# Mutating an antibody Fv against a DUF4440 domain-containing protein

A loop proline, flanked by an aspartate and an arginine, marks this site on the target, a DUF4440 domain-containing protein. Nearby lie a charged helix and a turn between two strands. All structures and binding outcomes here are computed predictions, and none comes from an assay.

Target sequence: MTTPQDAIAARRKLTNKLIAAKDAARLRPFFDPRITLIAGDGSLLLGAEDVLAAFAGQFADKGFVAYVRTTEDITLDAEGARAAERGRWVGTWKDAAEQSGTYLATWKKVTGQWVIENELFVTLA

Starting Fv: VH: QVQLVQSGAEVKKPGSSVKVSCKASGGTSDDFIEHWVRQAPGQGLEWIGRIDTSDGEINYNQKFKGRATITADKSTSTAYMELSSLRSEDTAVYYCARFDYTKEEDEYYWGQGTLVTVSS VL: QIQLTQSPSSLSASVGDRVTITCSASSSNLWIYWYQQKPGKAPKAWIYYDALLGSGVPSRFSGSGSGTDYTLTISSLQPEDFATYYCQQDFEFPLTFGGGTKVEIK

Computed backbone of the complex, before any changes:
Amino acid sequence: MTTPQDAIAARRKLTNKLIAAKDAARLRPFFDPRITLIAGDGSLLLGAEDVLAAFAGQFADKGFVAYVRTTEDITLDAEGARAAERGRWVGTWKDAAEQSGTYLATWKKVTGQWVIENELFVTLA
Amino acid sequence: QVQLVQSGAEVKKPGSSVKVSCKASGGTSDDFIEHWVRQAPGQGLEWIGRIDTSDGEINYNQKFKGRATITADKSTSTAYMELSSLRSEDTAVYYCARFDYTKEEDEYYWGQGTLVTVSS
Amino acid sequence: QIQLTQSPSSLSASVGDRVTITCSASSSNLWIYWYQQKPGKAPKAWIYYDALLGSGVPSRFSGSGSGTDYTLTISSLQPEDFATYYCQQDFEFPLTFGGGTKVEIK
């Protein structure tokens, strides 16, 4: 059986692949409709439509290359219904210095699939 | 591509039971989520329940709880739905639909349907 | 349980017309899936997660919506689009379907 930690880590890796491919529409399955996201610049995004629009806007920047998020730790709740993820991220642009930082995420299981409920990104470099 | 093949049509008397099978072609031992849905003649779709083989969780529509039993065998990539205490209202086409979450895309595949006719 | 109300229950339109089918939910902020069903056939997954087209689905189809109101749109109706379309929520048990919208071509 696939562990919840393995399933969540695999879904995180898929988001990296889709971001590198600039495929904002395909990111939709990863976000709870009511997701709350705080971007690395402090901007608050409420709901999956706003989060997807923000990715689409970022992908329209021709200098943007990718965000890569790397999972460092995943902790389940007692019921196996929710999880906390901690990790690091790197953003790359063709003609600018890298950005990097940390993130926290909460996941929940919705009818058998792990989705991101909340994310907080912090830019540190 | 995954193709789902269901067992053949059945004619049943009221009060009896039916067990419908659903097997994936090219079967693997991978985990899957499998739903059962029925459609009475000229009617819409009605969810019966589902099984998730990754954790063994089974969920039923309350309308069928106590009469429906969903099981799966990962080694043969086969799932089953048994409906007991059949009534004429249970006459319908019964479909399986399967989500194989080892793939990158979230796609459901449907079986061809199994007609179950309940008549005296 | 979350109820889904589809509208209209049937429609007739000409080839080339823009067609919109709606699905209204009794609860907000769901994932709505759409299925296409032709007579005598199993349903086919058509649109996932409100807006994501299934494999092989023509680009003239689109899905949108949020909150309680969701739509399936066909930008230029073709003869092969004759079918019944069902919405379904896959967010909360029990999973529920809309009553269907039958699309007929004049």

Binder residues carry H: for the heavy chain or L: for the light chain, and target residues have no prefix. Numbering is sequential along each chain, not by an antibody scheme.

At the start, the light chain lies against R28 and P29 in the helix, P33 in the loop, and V110, T111 and V115 around the turn. The heavy chain forms salt bridges to K17 and K109. Each variant is built on and compared with the baseline, the best design so far.

## L:Y49S

L:Y49, in CDR-L2, rests against R28 and P29. The binder bearing L:Y49S is predicted to underperform the baseline by a wide margin. No reliable pose emerges, so the serine's contacts are unknown. A tyrosine ring offers a broad face to proline and to the arginine side chain, and serine is probably too small to replace it.

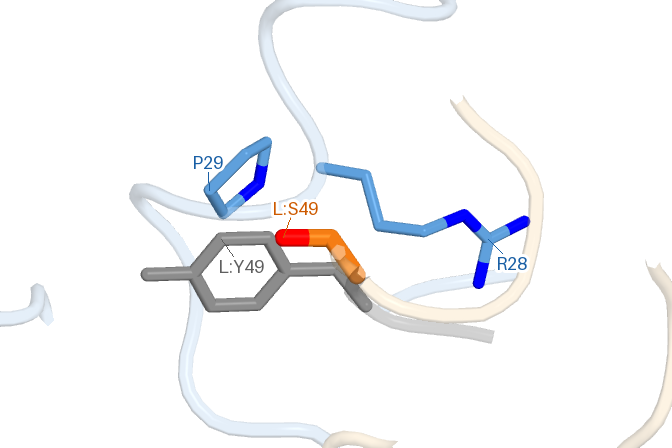
L:Y49S beside R28 and P29, with the old side chain in gray, the new one in orange and target residues in blue. These views use one predicted model apiece and draw its polar contacts as dashes; some don't hold up in repeat predictions, and the text doesn't count them.

## L:F91T

L:F91, in CDR-L3, lies against D32, P33 and V110. Predicted result for L:F91T versus the baseline: far worse. The variant cannot be placed on the target with confidence. Short, branched threonine likely cannot span the loop and strand as the phenyl ring does, and phenylalanine stays.

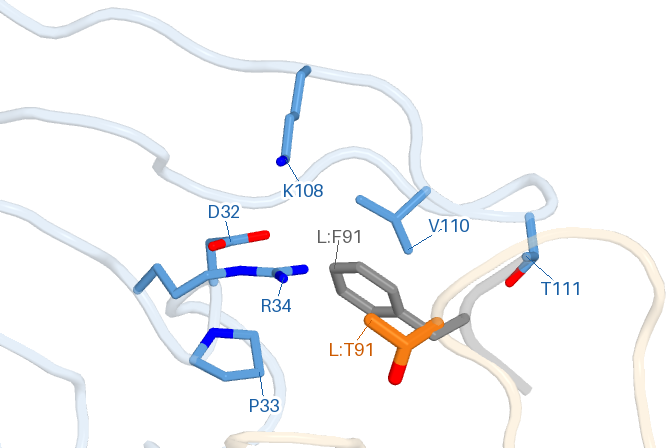
L:F91T with D32, P33, R34, K108, V110 and T111.

## H:D52K

H:D52, in CDR-H2, only grazes K109 and G112. With H:D52K assessed, the binder is predicted to underperform the baseline, and the mutation is dropped. Its binding geometry is uncertain. The charge reversal may set a lysine against K109, a repulsion that would need little direct contact.

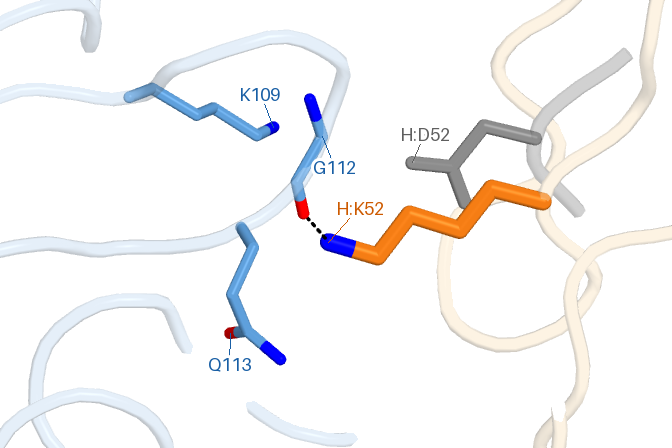
H:D52K with K109, G112 and Q113.

## H:D31Y

H:D31, in CDR-H1, brushes M1 and T2 at the target's N-terminus. In the prediction, H:D31Y seems to hurt badly, so the starting design remains the baseline. The complex has no dependable arrangement, and the aspartate's faint contacts do not explain so large a loss. Added bulk or lost charge could be responsible.

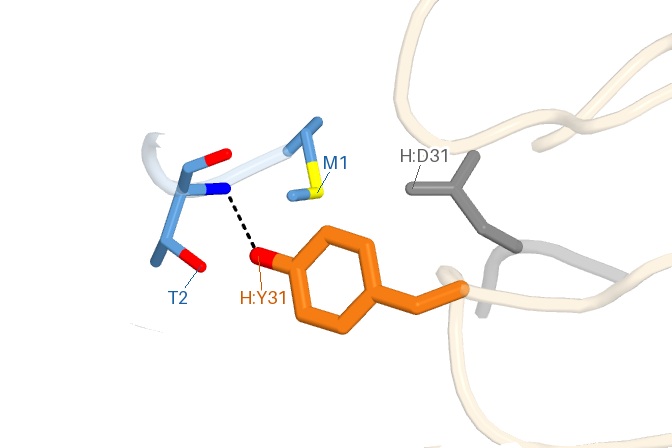
H:D31Y with M1 and T2.

## L:L30I

L:L30, in CDR-L1, makes marginal contact with P33. The predicted affinity conferred by L:L30I exceeds that of the baseline, and this variant becomes the new baseline.

Isoleucine touches P33 just as lightly, while elsewhere L:D90 loses a hydrogen bond to T111. These contacts do not account for the gain. Branching closer to the backbone might help settle the loop that carries neighboring L:W31.

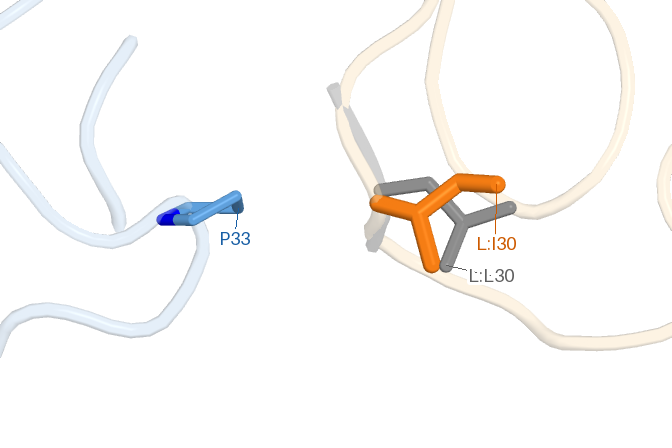
L:L30I with P33.

## L:Y49L/L52E

In CDR-L2, L:Y49 covers R28 and P29, while L:L52 sits against A25, R26 and P29. The binder bearing L:Y49L/L52E is predicted to fall far below the baseline, and neither mutation is kept.

There is no trustworthy pose to inspect. Leucine lacks the flat ring of tyrosine, and glutamate puts a charge where a nonpolar side chain was packed, which may be costly even near arginines. The pair does not reveal how much each mutation contributes.

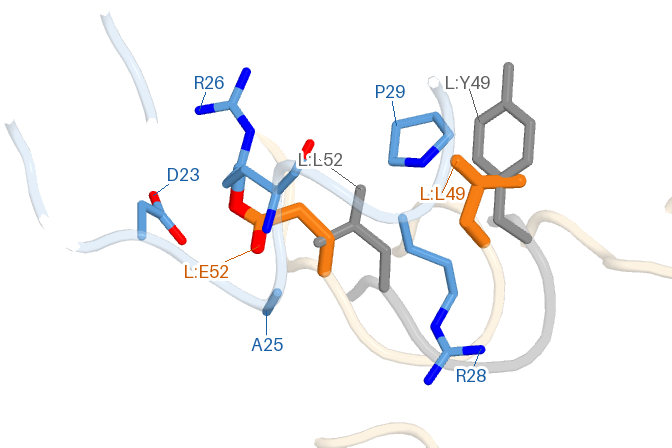
L:Y49L/L52E with D23, A25, R26, R28 and P29.

## L:Y49W

This mutation enlarges the L:Y49 ring that meets R28 and P29. Computed result for L:Y49W versus the baseline: far worse. No binding mode is well defined. Aromatic character alone appears insufficient: with serine also unfavorable, the site may need tyrosine's particular shape or its hydroxyl. Tyrosine stays.

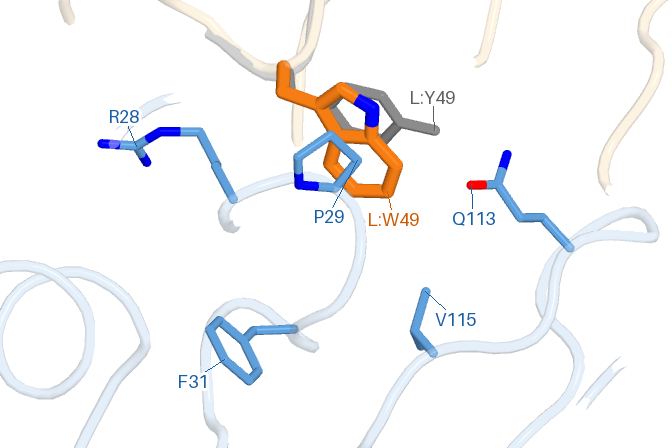
L:Y49W with R28, P29, F31, Q113 and V115.

## H:Y101R

H:Y101, in CDR-H3, scarcely reaches Q113. On assessment of H:Y101R, the binder is predicted to outperform the baseline, and the mutation is carried forward with L:L30I.

The arginine hydrogen-bonds to the backbone of G112 and lies along Q113. Its long, flexible side chain ends in hydrogen-bond donors, which plausibly suit an exposed backbone carbonyl in the turn.

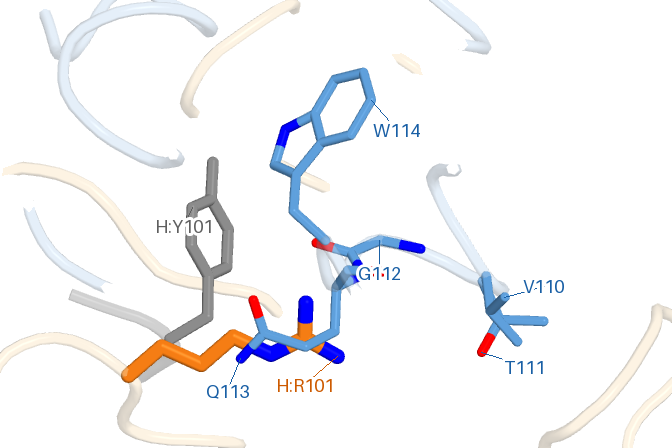
H:Y101R with V110, T111, G112, Q113 and W114.

## L:W31F

L:W31, in CDR-L1, covers a nonpolar patch formed by P33, V110 and V115. The L:W31F change seems to hurt predicted binding severely and is set aside. The variant's placement is unresolved. Phenylalanine remains aromatic but probably covers less of the patch than the larger indole.

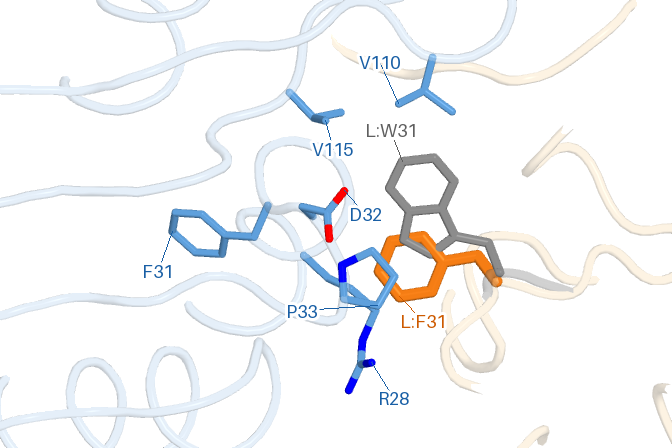
L:W31F with R28, F31, D32, P33, V110 and V115.

## H:R101I

The baseline's H:R101 bonds to the G112 backbone and leans on Q113. The predicted affinity conferred by H:R101I trails that of the baseline, so arginine is retained. Isoleucine makes no persistent contact with the target. Together with the earlier tyrosine, this suggests that the position rewards reach and a well-placed donor more than hydrophobic bulk.

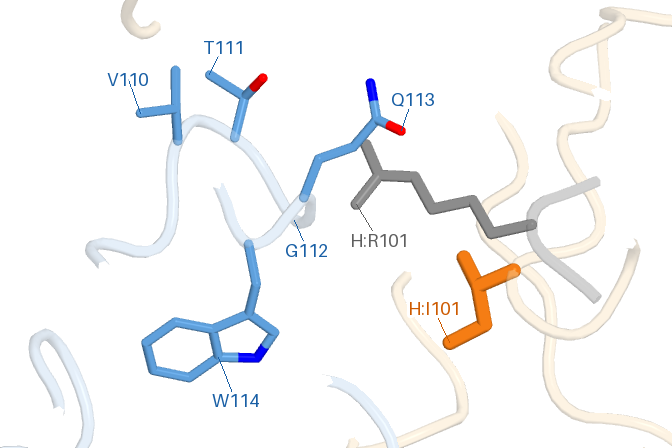
H:R101I with V110, T111, G112, Q113 and W114.

## H:D106E

H:D106, in CDR-H3, forms a salt bridge with R11 in the current baseline. The binder bearing H:D106E is predicted to perform like the baseline, which keeps its aspartate. Glutamate makes the same salt bridge, so the flexible arginine presumably accommodates the extra methylene.

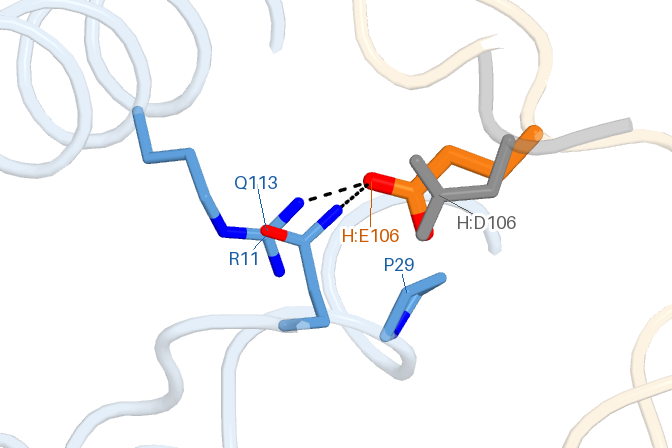
H:D106E with R11, P29 and Q113.

## L:W31V

Valine replaces the L:W31 indole that lies over P33, V110 and V115. Modelled result for L:W31V versus the baseline: far worse. The variant finds no convincing pose of its own, and tryptophan stays. Neither a smaller ring nor a small aliphatic group substitutes for it, which points to a need for broad surface coverage.

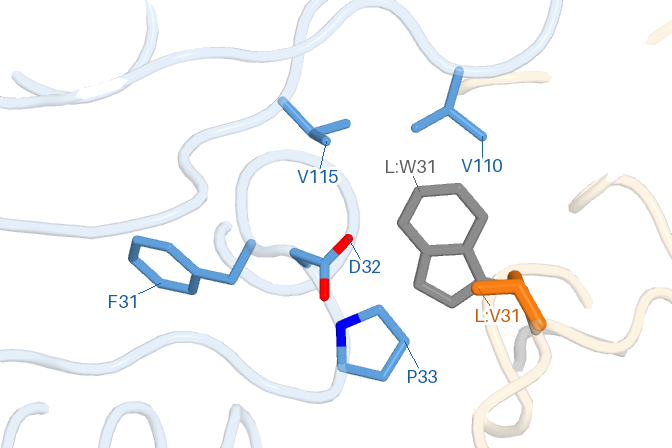
L:W31V laid onto the earlier design's pose, with F31, D32, P33, V110 and V115.

## L:D90A/F91Y

In the baseline's CDR-L3, L:D90 makes a backbone hydrogen bond to T111, and L:F91 contacts P33 and V110. With L:D90A/F91Y assessed, the binder is predicted to outperform the baseline, and both mutations are carried forward.

L:A90 keeps the backbone bond. L:Y91 hydrogen-bonds to D32 and K108 and fits against D32, P33, R34 and V110. Elsewhere, H:S54 gains a backbone-to-backbone hydrogen bond with T2, the backbones of L:S28 and L:N29 bond to R34, and L:L52 loses contact with R26.

Tyrosine plausibly preserves the ring packing while adding a hydroxyl that can both donate and accept hydrogen bonds. Removing the aspartate's charge may also help, and neither mutation is tested alone.

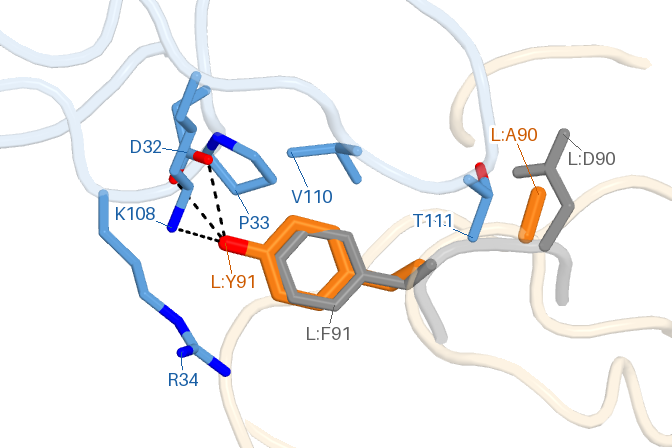
L:D90A/F91Y with D32, P33, R34, K108, V110 and T111.

## L:S28D

L:S28, in CDR-L1, now hydrogen-bonds to R34 through its backbone. The L:S28D change seems to do essentially nothing to predicted binding, and the baseline stands.

The aspartate holds no stable contact with the target, despite having a charge complementary to R34. L:N29 also loses its bond to R34, and L:Y91 no longer rests on that arginine. These R34 contacts therefore appear to contribute little.

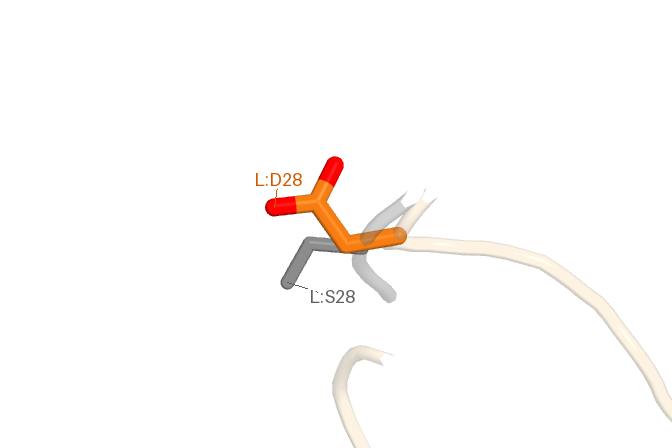
L:S28D, with no target residue close enough to be drawn.

## The design carrying H:Y101R and L:L30I/D90A/F91Y

The top-ranked design combines these mutations. It is predicted to bind far better than the starting Fv, and its interface is modelled with confidence.

Final Fv: VH: QVQLVQSGAEVKKPGSSVKVSCKASGGTSDDFIEHWVRQAPGQGLEWIGRIDTSDGEINYNQKFKGRATITADKSTSTAYMELSSLRSEDTAVYYCARFDRTKEEDEYYWGQGTLVTVSS VL: QIQLTQSPSSLSASVGDRVTITCSASSSNIWIYWYQQKPGKAPKAWIYYDALLGSGVPSRFSGSGSGTDYTLTISSLQPEDFATYYCQQAYEFPLTFGGGTKVEIK

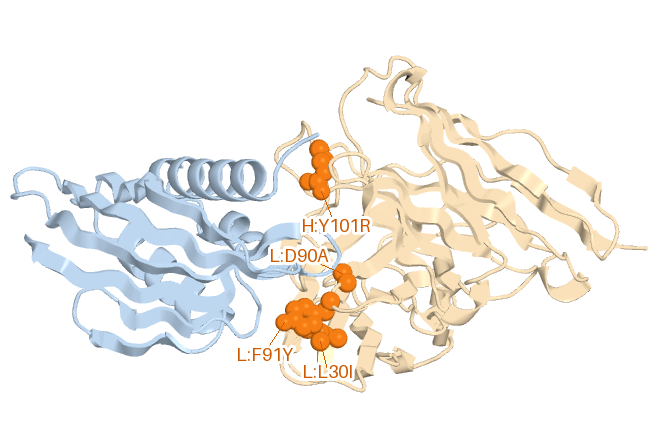
The whole final complex, with the target in pale blue, the binder in pale orange and side chains that differ from the start as orange spheres.

## What this target wants from a binder

The predictions favor an interface carried by light-chain aromatics: L:W31 over P33, V110 and V115, L:Y49 against R28 and P29, and a ring at L:91 between P33 and V110. The best version has tyrosine there, bonding to D32 and K108, together with L:A90. Nonpolar L:L52 adds packing on the helix, as L:F93 and L:L95 do on T111. Isoleucine is preferred to leucine at L:30, for reasons the contacts leave open.

On the heavy chain, the predictions favor charged side chains. H:D55 and H:E57 pair with K109, H:E104 pairs with K17, and either acid serves at H:106. Arginine ranks above tyrosine and isoleucine at H:101, although its contacts with G112 and Q113 are not prominent in the final model. L:D50, initially paired with R28, ends up near the like-charged E49, a possible liability that remains untested.

The predictions argue against shrinking L:W31, swapping L:Y49 for a smaller or larger side chain, or removing the ring at L:91. They also disfavor lysine at H:52 and tyrosine at H:31, even though the aspartates at those positions hardly touch the target.